# Editing a nanobody against a Dyadobacter sialate O-acetylesterase domain-containing protein

The target is a sialate O-acetylesterase domain-containing protein from Dyadobacter sp. CECT 9275.

Target sequence: MLQKVKAAQKYGTIRAILWHQGEQDSNPEAVKSYEQKLAAFFQRLRKDLHTPDTPILIGTLADFYIPANPEAATINQIIRQYVATKPNVYLVSATGLTDKGDAVHFDTPSACELGRRYAQALLLTHKKSTH

Starting nanobody, numbered sequentially along the chain: QVQLVESGGGLVQAGGSLKVSCAASGRIFSNYYMAWFRQAPGKEREFVSGIYYAGWTVYADSVKGRFTISRDNTKNTVSLQMDSLKPEDTAVYYCAAHDSGFYGGPNYLLYKYWGQGTQVTVSS

Predicted structure:
């Protein structure tokens, strides 16, 4: 992922970092280090891309994923706390979205709505610069 | 139209406790993220704690373990229980909301709705 981002950077300006990840860390072993992993990754990403002020938009894991993967609730709380205390980081909630029947993947209307929520959050990043 | 009104501020000795409350009116409370900010003299407003409509809570590091945020969606109120108070907690406490209930963050400039504030003073 980072190499593809660096290659694209030659052709334009990175306006925001969109993050939707954590399903693979929704297990008892991986959840223990997720907070440190998240913080270290974004700190390194901003440094390596020379984009210290680039907004980060982080999506929560879907509610429908939690019954079979209870550590996903812990991942979501780590995300909420990270956003609440870190500069220029914005939360995109997956609350209320529905799956396509497999408890893992969004159905089409929900995938579209999640995209709308990311767009709404991106618009908020423009208001940050007005003080 | 949305209005936020804080109450419950006052003077308290260090180590003591105080509860501040925020009453919301209007139709903004559904899915709204509500937050407490505070402002000490000569400083910018700083994030204290926030709560999502579903009840998920977040805290600034400086208040974790001492402050507890809660909400009552039937009364449209958000409360902040402040225990183990320190003189550095002295500030005007403001409740704030954003009309997109899925946003949280420490940047006070992004919050649309604000109460008038309530003074909390912690004496040594």
């Amino acid at each position: 992922m980072l190499q593809k981002v660096k290659a694209a950077q030659k052709y334009g300006t990175i306006r925001a970092i969109l993050w939707h990840q954590g399903e693979q860390d929704s297990n008892p072993e991986a959840v223990k280090s997720y907070e440190q992993k998240l913080a270290a990754f974004f700190q390194r990403l901003r440094k390596d891309l020379h984009t210290p002020d680039t907004p980060i938009l982080i999506g929560t894991l879907a509610d429908f994923y939690i019954p079979a993967n209870p550590e996903a609730a812990t991942i979501n709380q780590i995300i909420r706390q990270y956003v609440a205390t870190k500069p220029n980081v914005y939360l995109v909630s997956a609350t209320g979205l529905t799956d396509k029947g497999d408890a893992v993947h969004f159905d089409t209307p929900s995938a579209c709505e999640l995209g709308r929520r990311y767009a709404q959050a991106l618009l908020l990043t423009h208001k940050k610069s007005t003080h | 139209q949305v209005q936020l009104v804080e109450s419950g501020g006052g003077l308290v000795q260090a180590g003591g406790s105080l509860k501040v409350s925020c009453a919301a009116s209007g139709r903004i409370f559904s899915n709204y993220y509500m937050a407490w900010f505070r402002q000490a003299p000569g400083k910018e407003r700083e994030f204290v704690s926030g709560i999502y409509y579903a009840g998920w809570t977040v805290y600034a590091d400086s208040v974790k373990g001492r402050f507890t945020i809660s909400r009552d969606n039937t009364k449209n109120t958000v409360s902040l229980q402040m225990d183990s108070l320190k003189p550095e907690d002295t500030a005007v406490y403001y409740c704030a909301a954003h009309d997109s209930g899925f946003y949280g963050g420490p940047n006070y400039l992004l919050y649309k709705y604000w109460g008038q504030g309530t003074q909390v003073t912690v004496s040594s």

Every structure and outcome here is computed, and none comes from a measurement.

1. Do W56D, G104S and L110H together weaken the binder's predicted interaction with the target? Yes, they do, and the starting design remains the template. In that design, W56 in CDR2 rests against target R80. In CDR3, G104 grazes target V83 and V89, while L110 lies against target Y90 and K127. The variant cannot be placed reliably. Trading two greasy side chains for polar ones may cost packing, but no single edit can be blamed.

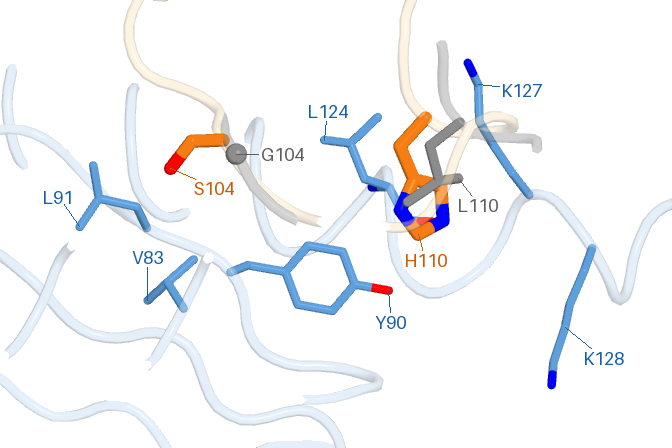
L110H and G104S are shown near target V83, Y90, L91, L124 and K127, with old side chains gray, new ones orange and target residues blue. Only one of the repeated predictions is pictured each time, with dashes for its possible hydrogen bonds; some don't hold up in repeat predictions, and the text doesn't count them.

2. Is Y103T expected to enhance affinity or reduce it? It is expected to enhance it, and the variant becomes the template. The CDR3 tyrosine lies against target Y90 and L124, whereas threonine touches target L91 and hydrogen-bonds to its backbone. A shorter side chain may let the loop approach this strand closely enough to use its main chain.

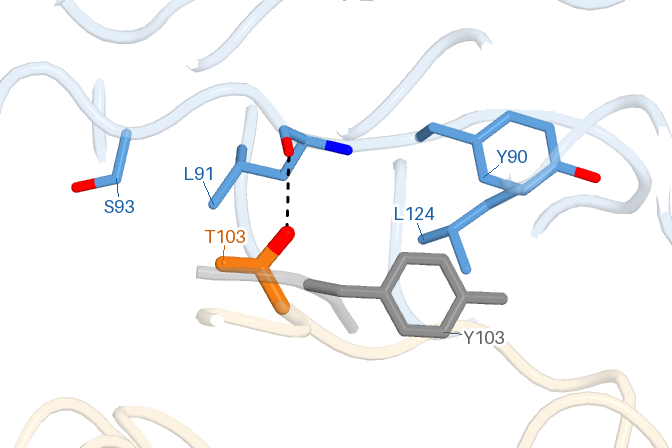
Y103T is shown with target Y90, L91, S93 and L124.

3. Would a variant with Y52V and V58H outcompete the template for the target? No, it is predicted to lose by a wide margin. Both positions are in CDR2, where Y52 covers target R80 and L91, and V58 nestles against target R80, Q81 and A84. No dependable binding geometry emerges after the edits. Valine lacks tyrosine's reach, and histidine puts a polar ring in a small nonpolar residue's place, so either could contribute.

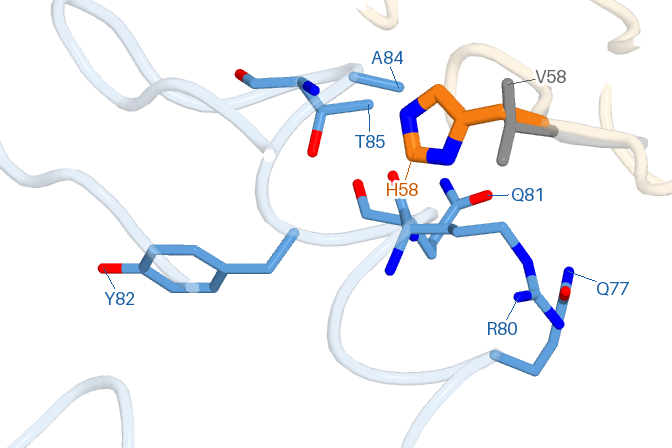
V58H is laid onto the earlier design's pose beside target Q77, R80, Q81 and A84.

4. Do G104A and P106S weaken the modelled interaction? No, it tightens, and both CDR3 edits enter the template. G104 has no lasting contact, but A104 forms a main-chain hydrogen bond with the backbone of target L91. P106 touches target A84, T85 and K86, while serine keeps only A84. The binder also shifts, so that its N107 packs against and hydrogen-bonds to target Y90, and its L110 meets target L124. Glycine and proline both strongly influence backbone shape, so the pair probably helps by reshaping the loop.

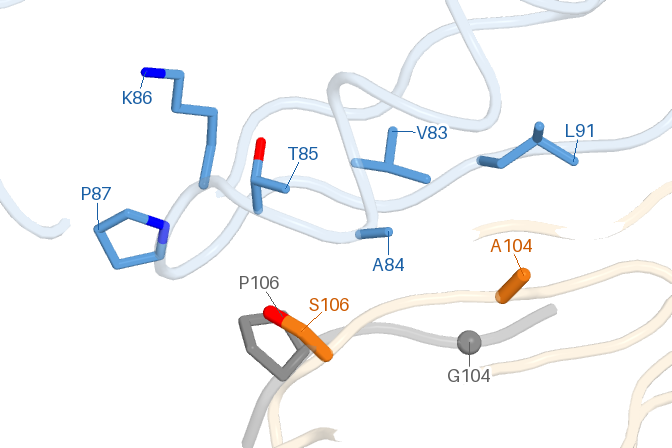
P106S and G104A are shown with target A84, T85, K86 and L91.

5. Should we expect N107D to raise affinity or lower it? The prediction is a steep drop, so N107 stays. This CDR3 asparagine supplies the new hydrogen bond and packing with target Y90, and the aspartate variant finds no convincing placement. The side chains are nearly the same shape, but aspartate is charged and cannot donate a hydrogen bond. That suggests the site prefers a neutral amide.

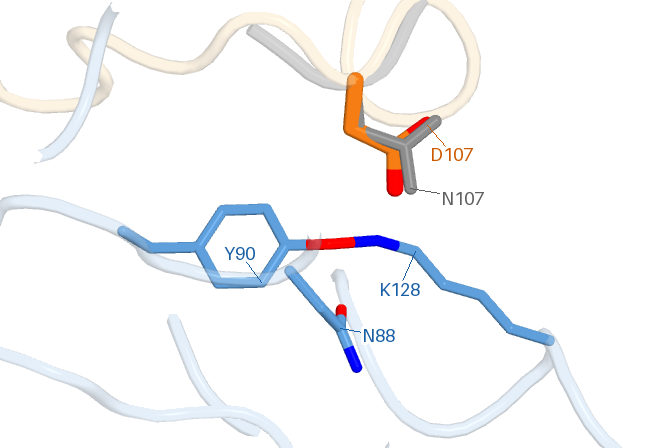
N107D is laid onto the earlier design's pose near target N88, Y90 and K128.

6. Would W56D with G105T outcompete the template? No, it would plausibly lose, and neither edit is kept. D56 preserves tryptophan's contact with target R80 and adds a salt bridge. In CDR3, G105 only brushes target V83, V89 and Y90, whereas threonine settles against Y90. Meanwhile binder N107 loses both its interactions with that tyrosine. Threonine may be displacing a better partner, or the tryptophan's broad surface may be worth more than a salt bridge.

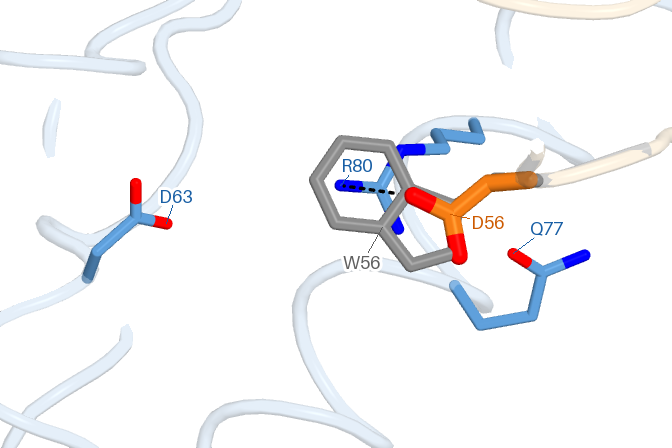
W56D is shown with target D63, Q77 and R80.

7. Does L109E weaken the predicted interaction? Yes, it does, so the leucine stays. L109 in CDR3 has no persistent target contact, and glutamate only skims target K128. Binder S106 and N107 gain hydrogen bonds to the backbones of target A84 and N88, respectively, but N107 loses its bond to target Y90 and binder L110 leaves target L124. A residue that hardly meets the target can apparently still position its neighbours.

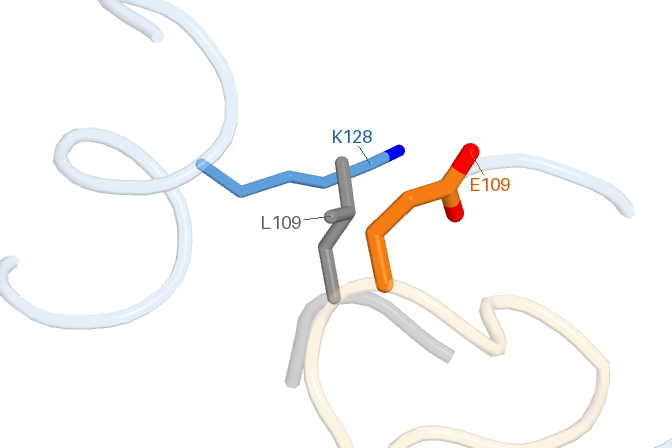
L109E is shown beside target K128.

8. Are N107D and L109E together expected to enhance affinity or reduce it? They are expected to reduce it sharply, and the template stands. N107 normally engages target Y90 while L109 makes no regular contact, and with both acidic the complex has no trustworthy arrangement. Each edit is unfavorable alone, and the nearby positive charge of target K128 evidently does not rescue the pair.

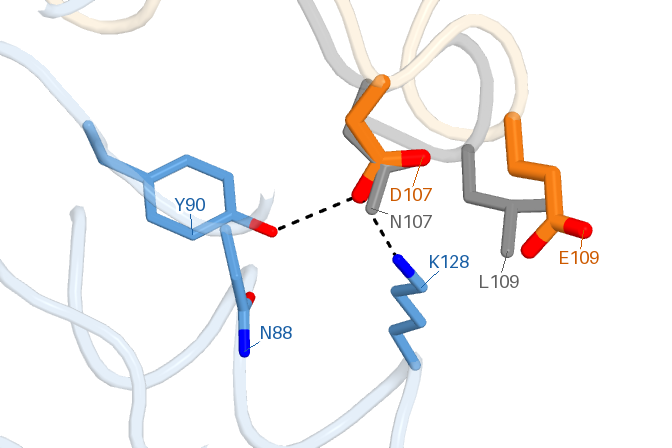
N107D and L109E are shown near target N88, Y90 and K128.

9. Would the Y52I variant outcompete the template? No, in the model it falls far behind and is set aside. Y52 spans target R80 and L91, and with isoleucine the binder's position becomes uncertain. Since this edit stands alone, it suggests that hydrophobicity is not enough here. A long, flat ring can lie along an arginine and reach a leucine in a way that a short, branched side chain probably cannot.

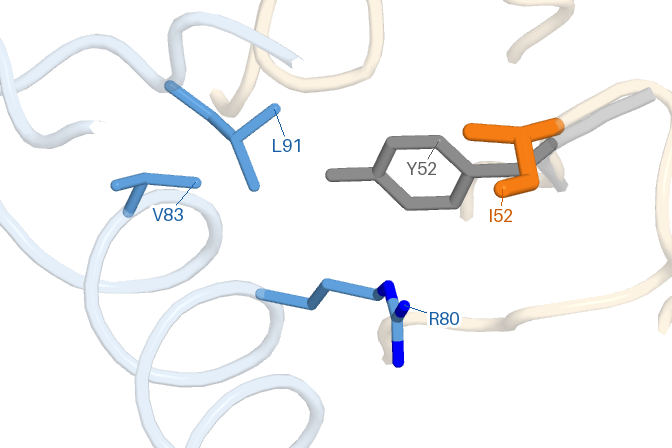
Y52I is laid onto the earlier design's pose beside target R80, V83 and L91.

10. Do A54D, Y59W and F102H weaken the computed interaction? No, it tightens, and all three join the template. In CDR2, A54 has no stable contact, but aspartate forms a salt bridge with target R80. W59 keeps tyrosine's backbone hydrogen bond to target Q81 and adds packing there. In CDR3, H102 retains the main-chain bond to target S93 and the contact with target R117, giving up phenylalanine's packing on target S93 and T95. Elsewhere, binder Y53 gains a hydrogen bond to target T95, and binder W56 reaches target Q77 as binder T57 loses its bond to it. The charge pair and larger ring are plausible gains, but the edits share the credit.

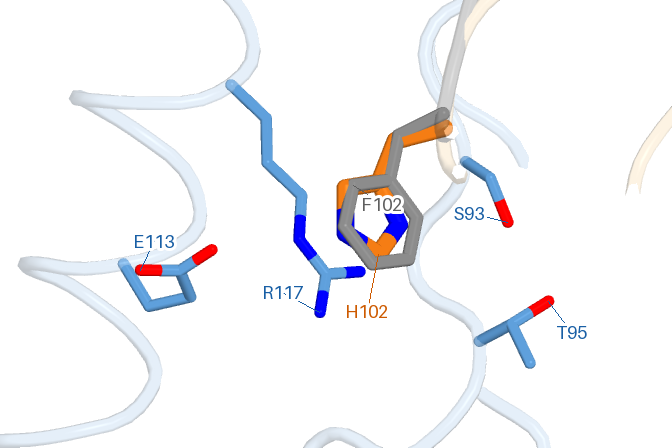
F102H is shown with target S93, T95, E113 and R117.

11. Is L110G expected to enhance affinity or reduce it? It is expected to reduce it, so L110 remains. The leucine meets L124 on a target helix, which glycine can scarcely reach. Binder T103 moves against L124 and binder T57 regains its bond to target Q77, but Y32 in CDR1 loses its hydrogen bond and packing with target S93, and binder Y53 releases target T95. Removing one hydrophobic support seems to disturb distant contacts too.

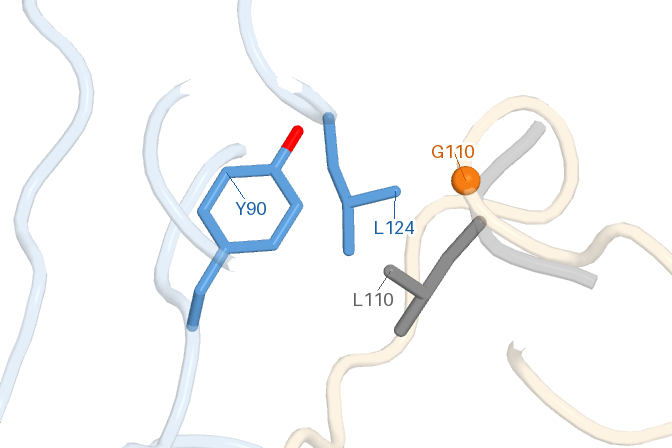
L110G is shown with target Y90 and L124.

12. Would G105R outcompete the template for the target? No, it is predicted to lose badly, and glycine stays. G105 sits lightly against target V83, V89 and Y90, and the arginine variant has no credible docking position. A long, charged side chain probably fits poorly in this close, largely nonpolar space. The loop may also need glycine's backbone freedom.

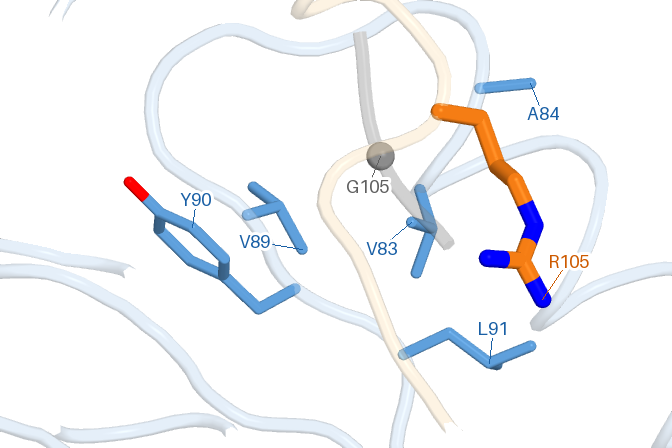
G105R is shown near target V83, A84, V89, Y90 and L91.

13. Does L110V weaken the modelled interaction? Yes, it does, and the template is unchanged. Valine keeps leucine's contact with target L124 and even adds one with target Y90, so the contacts alone do not explain the result. Perhaps the shorter side chain, branching nearer the backbone, fills the space less well.

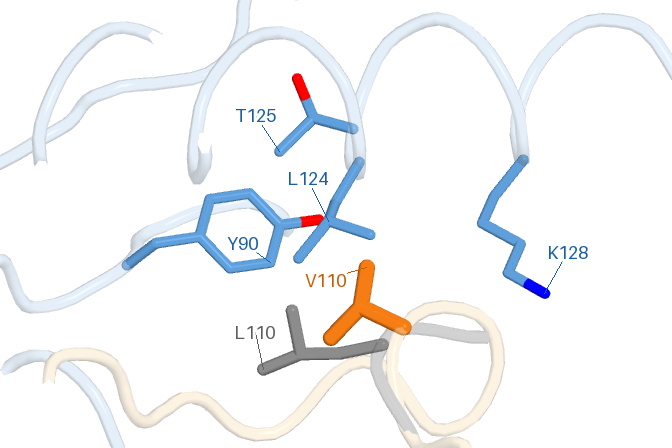
L110V is shown with target Y90, L124, T125 and K128.

14. Should G105T with L110G raise affinity or lower it? The pair is expected to lower it and is not carried forward. Where G105 makes only glancing contact, threonine leans on target Y90 and hydrogen-bonds to the backbone of target V89. G110, however, all but loses leucine's hold on target L124. Binder T57 regains target Q77, while binder Y32 leaves target S93 and the salt bridge from binder D54 to target R80 breaks. L110G is already unfavorable alone, so threonine's own effect remains unclear.

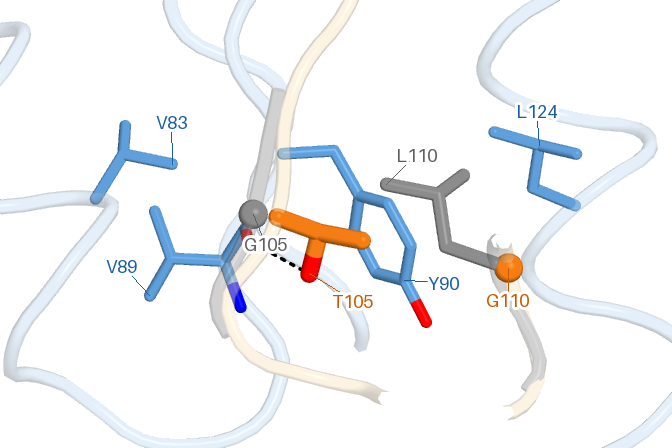
G105T and L110G are shown with target V83, V89, Y90 and L124.

15. Would a variant with Y53K and A104K outcompete the template? No, it would plausibly lose, so both edits are dropped. K53 in CDR2 makes no steady contact in place of tyrosine's hydrogen bond to target T95. K104 keeps alanine's main-chain bond to target L91 and adds packing there. Binder T103 gains target A121 and L124, and binder T57 regains target Q77, but binder Y32 and Y52 lose target S93 and L91, respectively. These aromatic contacts may matter more than their replacements.

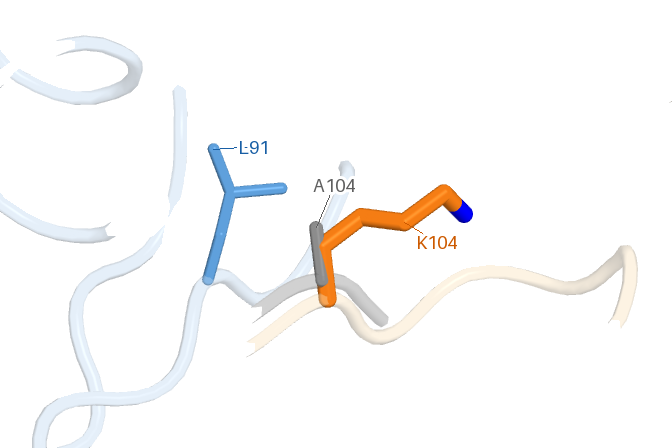
A104K is shown beside target L91.

16. Do Y52V and S106Q weaken the predicted interaction? Yes, they do, and the template holds. V52 still touches target R80 but misses target L91, consistent with a need for tyrosine's reach. Q106 exchanges serine's contact with target A84 for a hydrogen bond to the backbone of target K86. Again binder T57 and T103 pick up contacts while binder Y32 leaves target S93. Valine at 52 thus permits a modelled complex in this setting, though its cost cannot be separated from glutamine's effect.

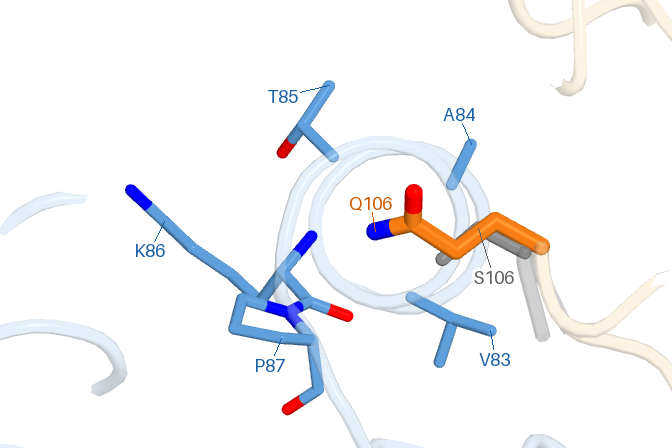
S106Q is shown with target V83, A84, T85, K86 and P87.

17. Are W59Y, H102Y and L110N expected to enhance affinity or reduce it? They are expected to reduce it greatly, and none is kept. Y59 retains the backbone bond to target Q81 but loses tryptophan's packing. Y102 keeps histidine's contacts and adds packing on target S93. N110 trades leucine's packing on target L124 for contact with target Y90 and hydrogen bonds to Y90 and the backbones of target L124 and K127. Binder T57 regains target Q77, but binder Y32 loses target S93 and binder D54 loses its salt bridge. The new polar bonds apparently fail to repay these losses, though no edit is isolated.

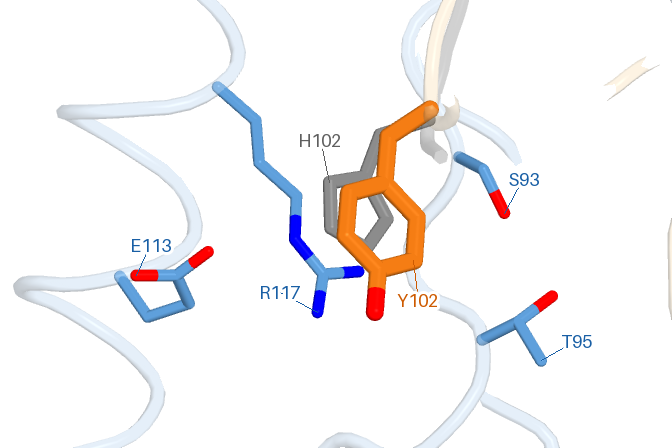
H102Y is shown with target S93, T95, E113 and R117.

The best design overall comes from step 10 and carries A54D, Y59W, F102H, Y103T, G104A and P106S. It is predicted to bind far better than the start, with moderate confidence in its interface.

Final sequence: QVQLVESGGGLVQAGGSLKVSCAASGRIFSNYYMAWFRQAPGKEREFVSGIYYDGWTVWADSVKGRFTISRDNTKNTVSLQMDSLKPEDTAVYYCAAHDSGHTAGSNYLLYKYWGQGTQVTVSS

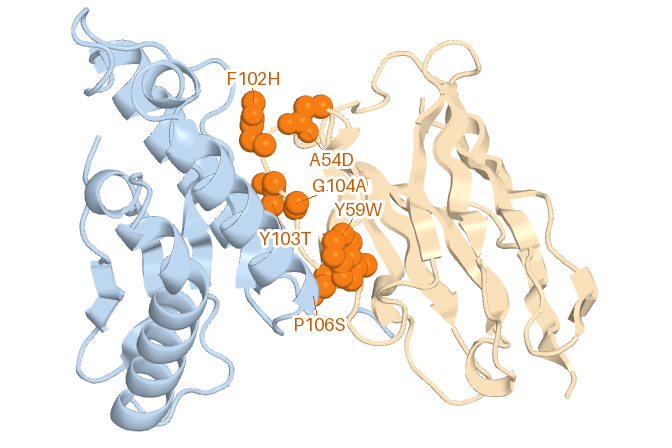
The whole final complex is shown with the target pale blue, the binder pale orange and side chains that differ from the start as orange spheres.

So what does this target want from a binder? Along the target helix bearing Q77, R80, Q81 and A84, the predictions favor broad packing from binder W56, V58, W59 and framework F47, with an acidic D54 facing R80. They favor an aromatic Y52 reaching across to target L91. Binder Y32 and Y53 add hydrogen bonds to target S93 and T95, and H102 lies against target R117.

Along the target's Y90 and L91 strand, they favor a compact CDR3, with threonine at 103, alanine at 104 paired with serine at 106, and glycine at 105. Binder positions 102 and 104 make main-chain bonds to target S93 and L91. Neutral N107 suits target Y90, and a full-sized leucine at 110 suits target L124.

The predictions argue against short, branched residues at 52, arginine at 105, acids at 107 or 109, and smaller or polar replacements at 110. They also caution against valuing a new hydrogen bond or salt bridge before checking which contacts are lost elsewhere.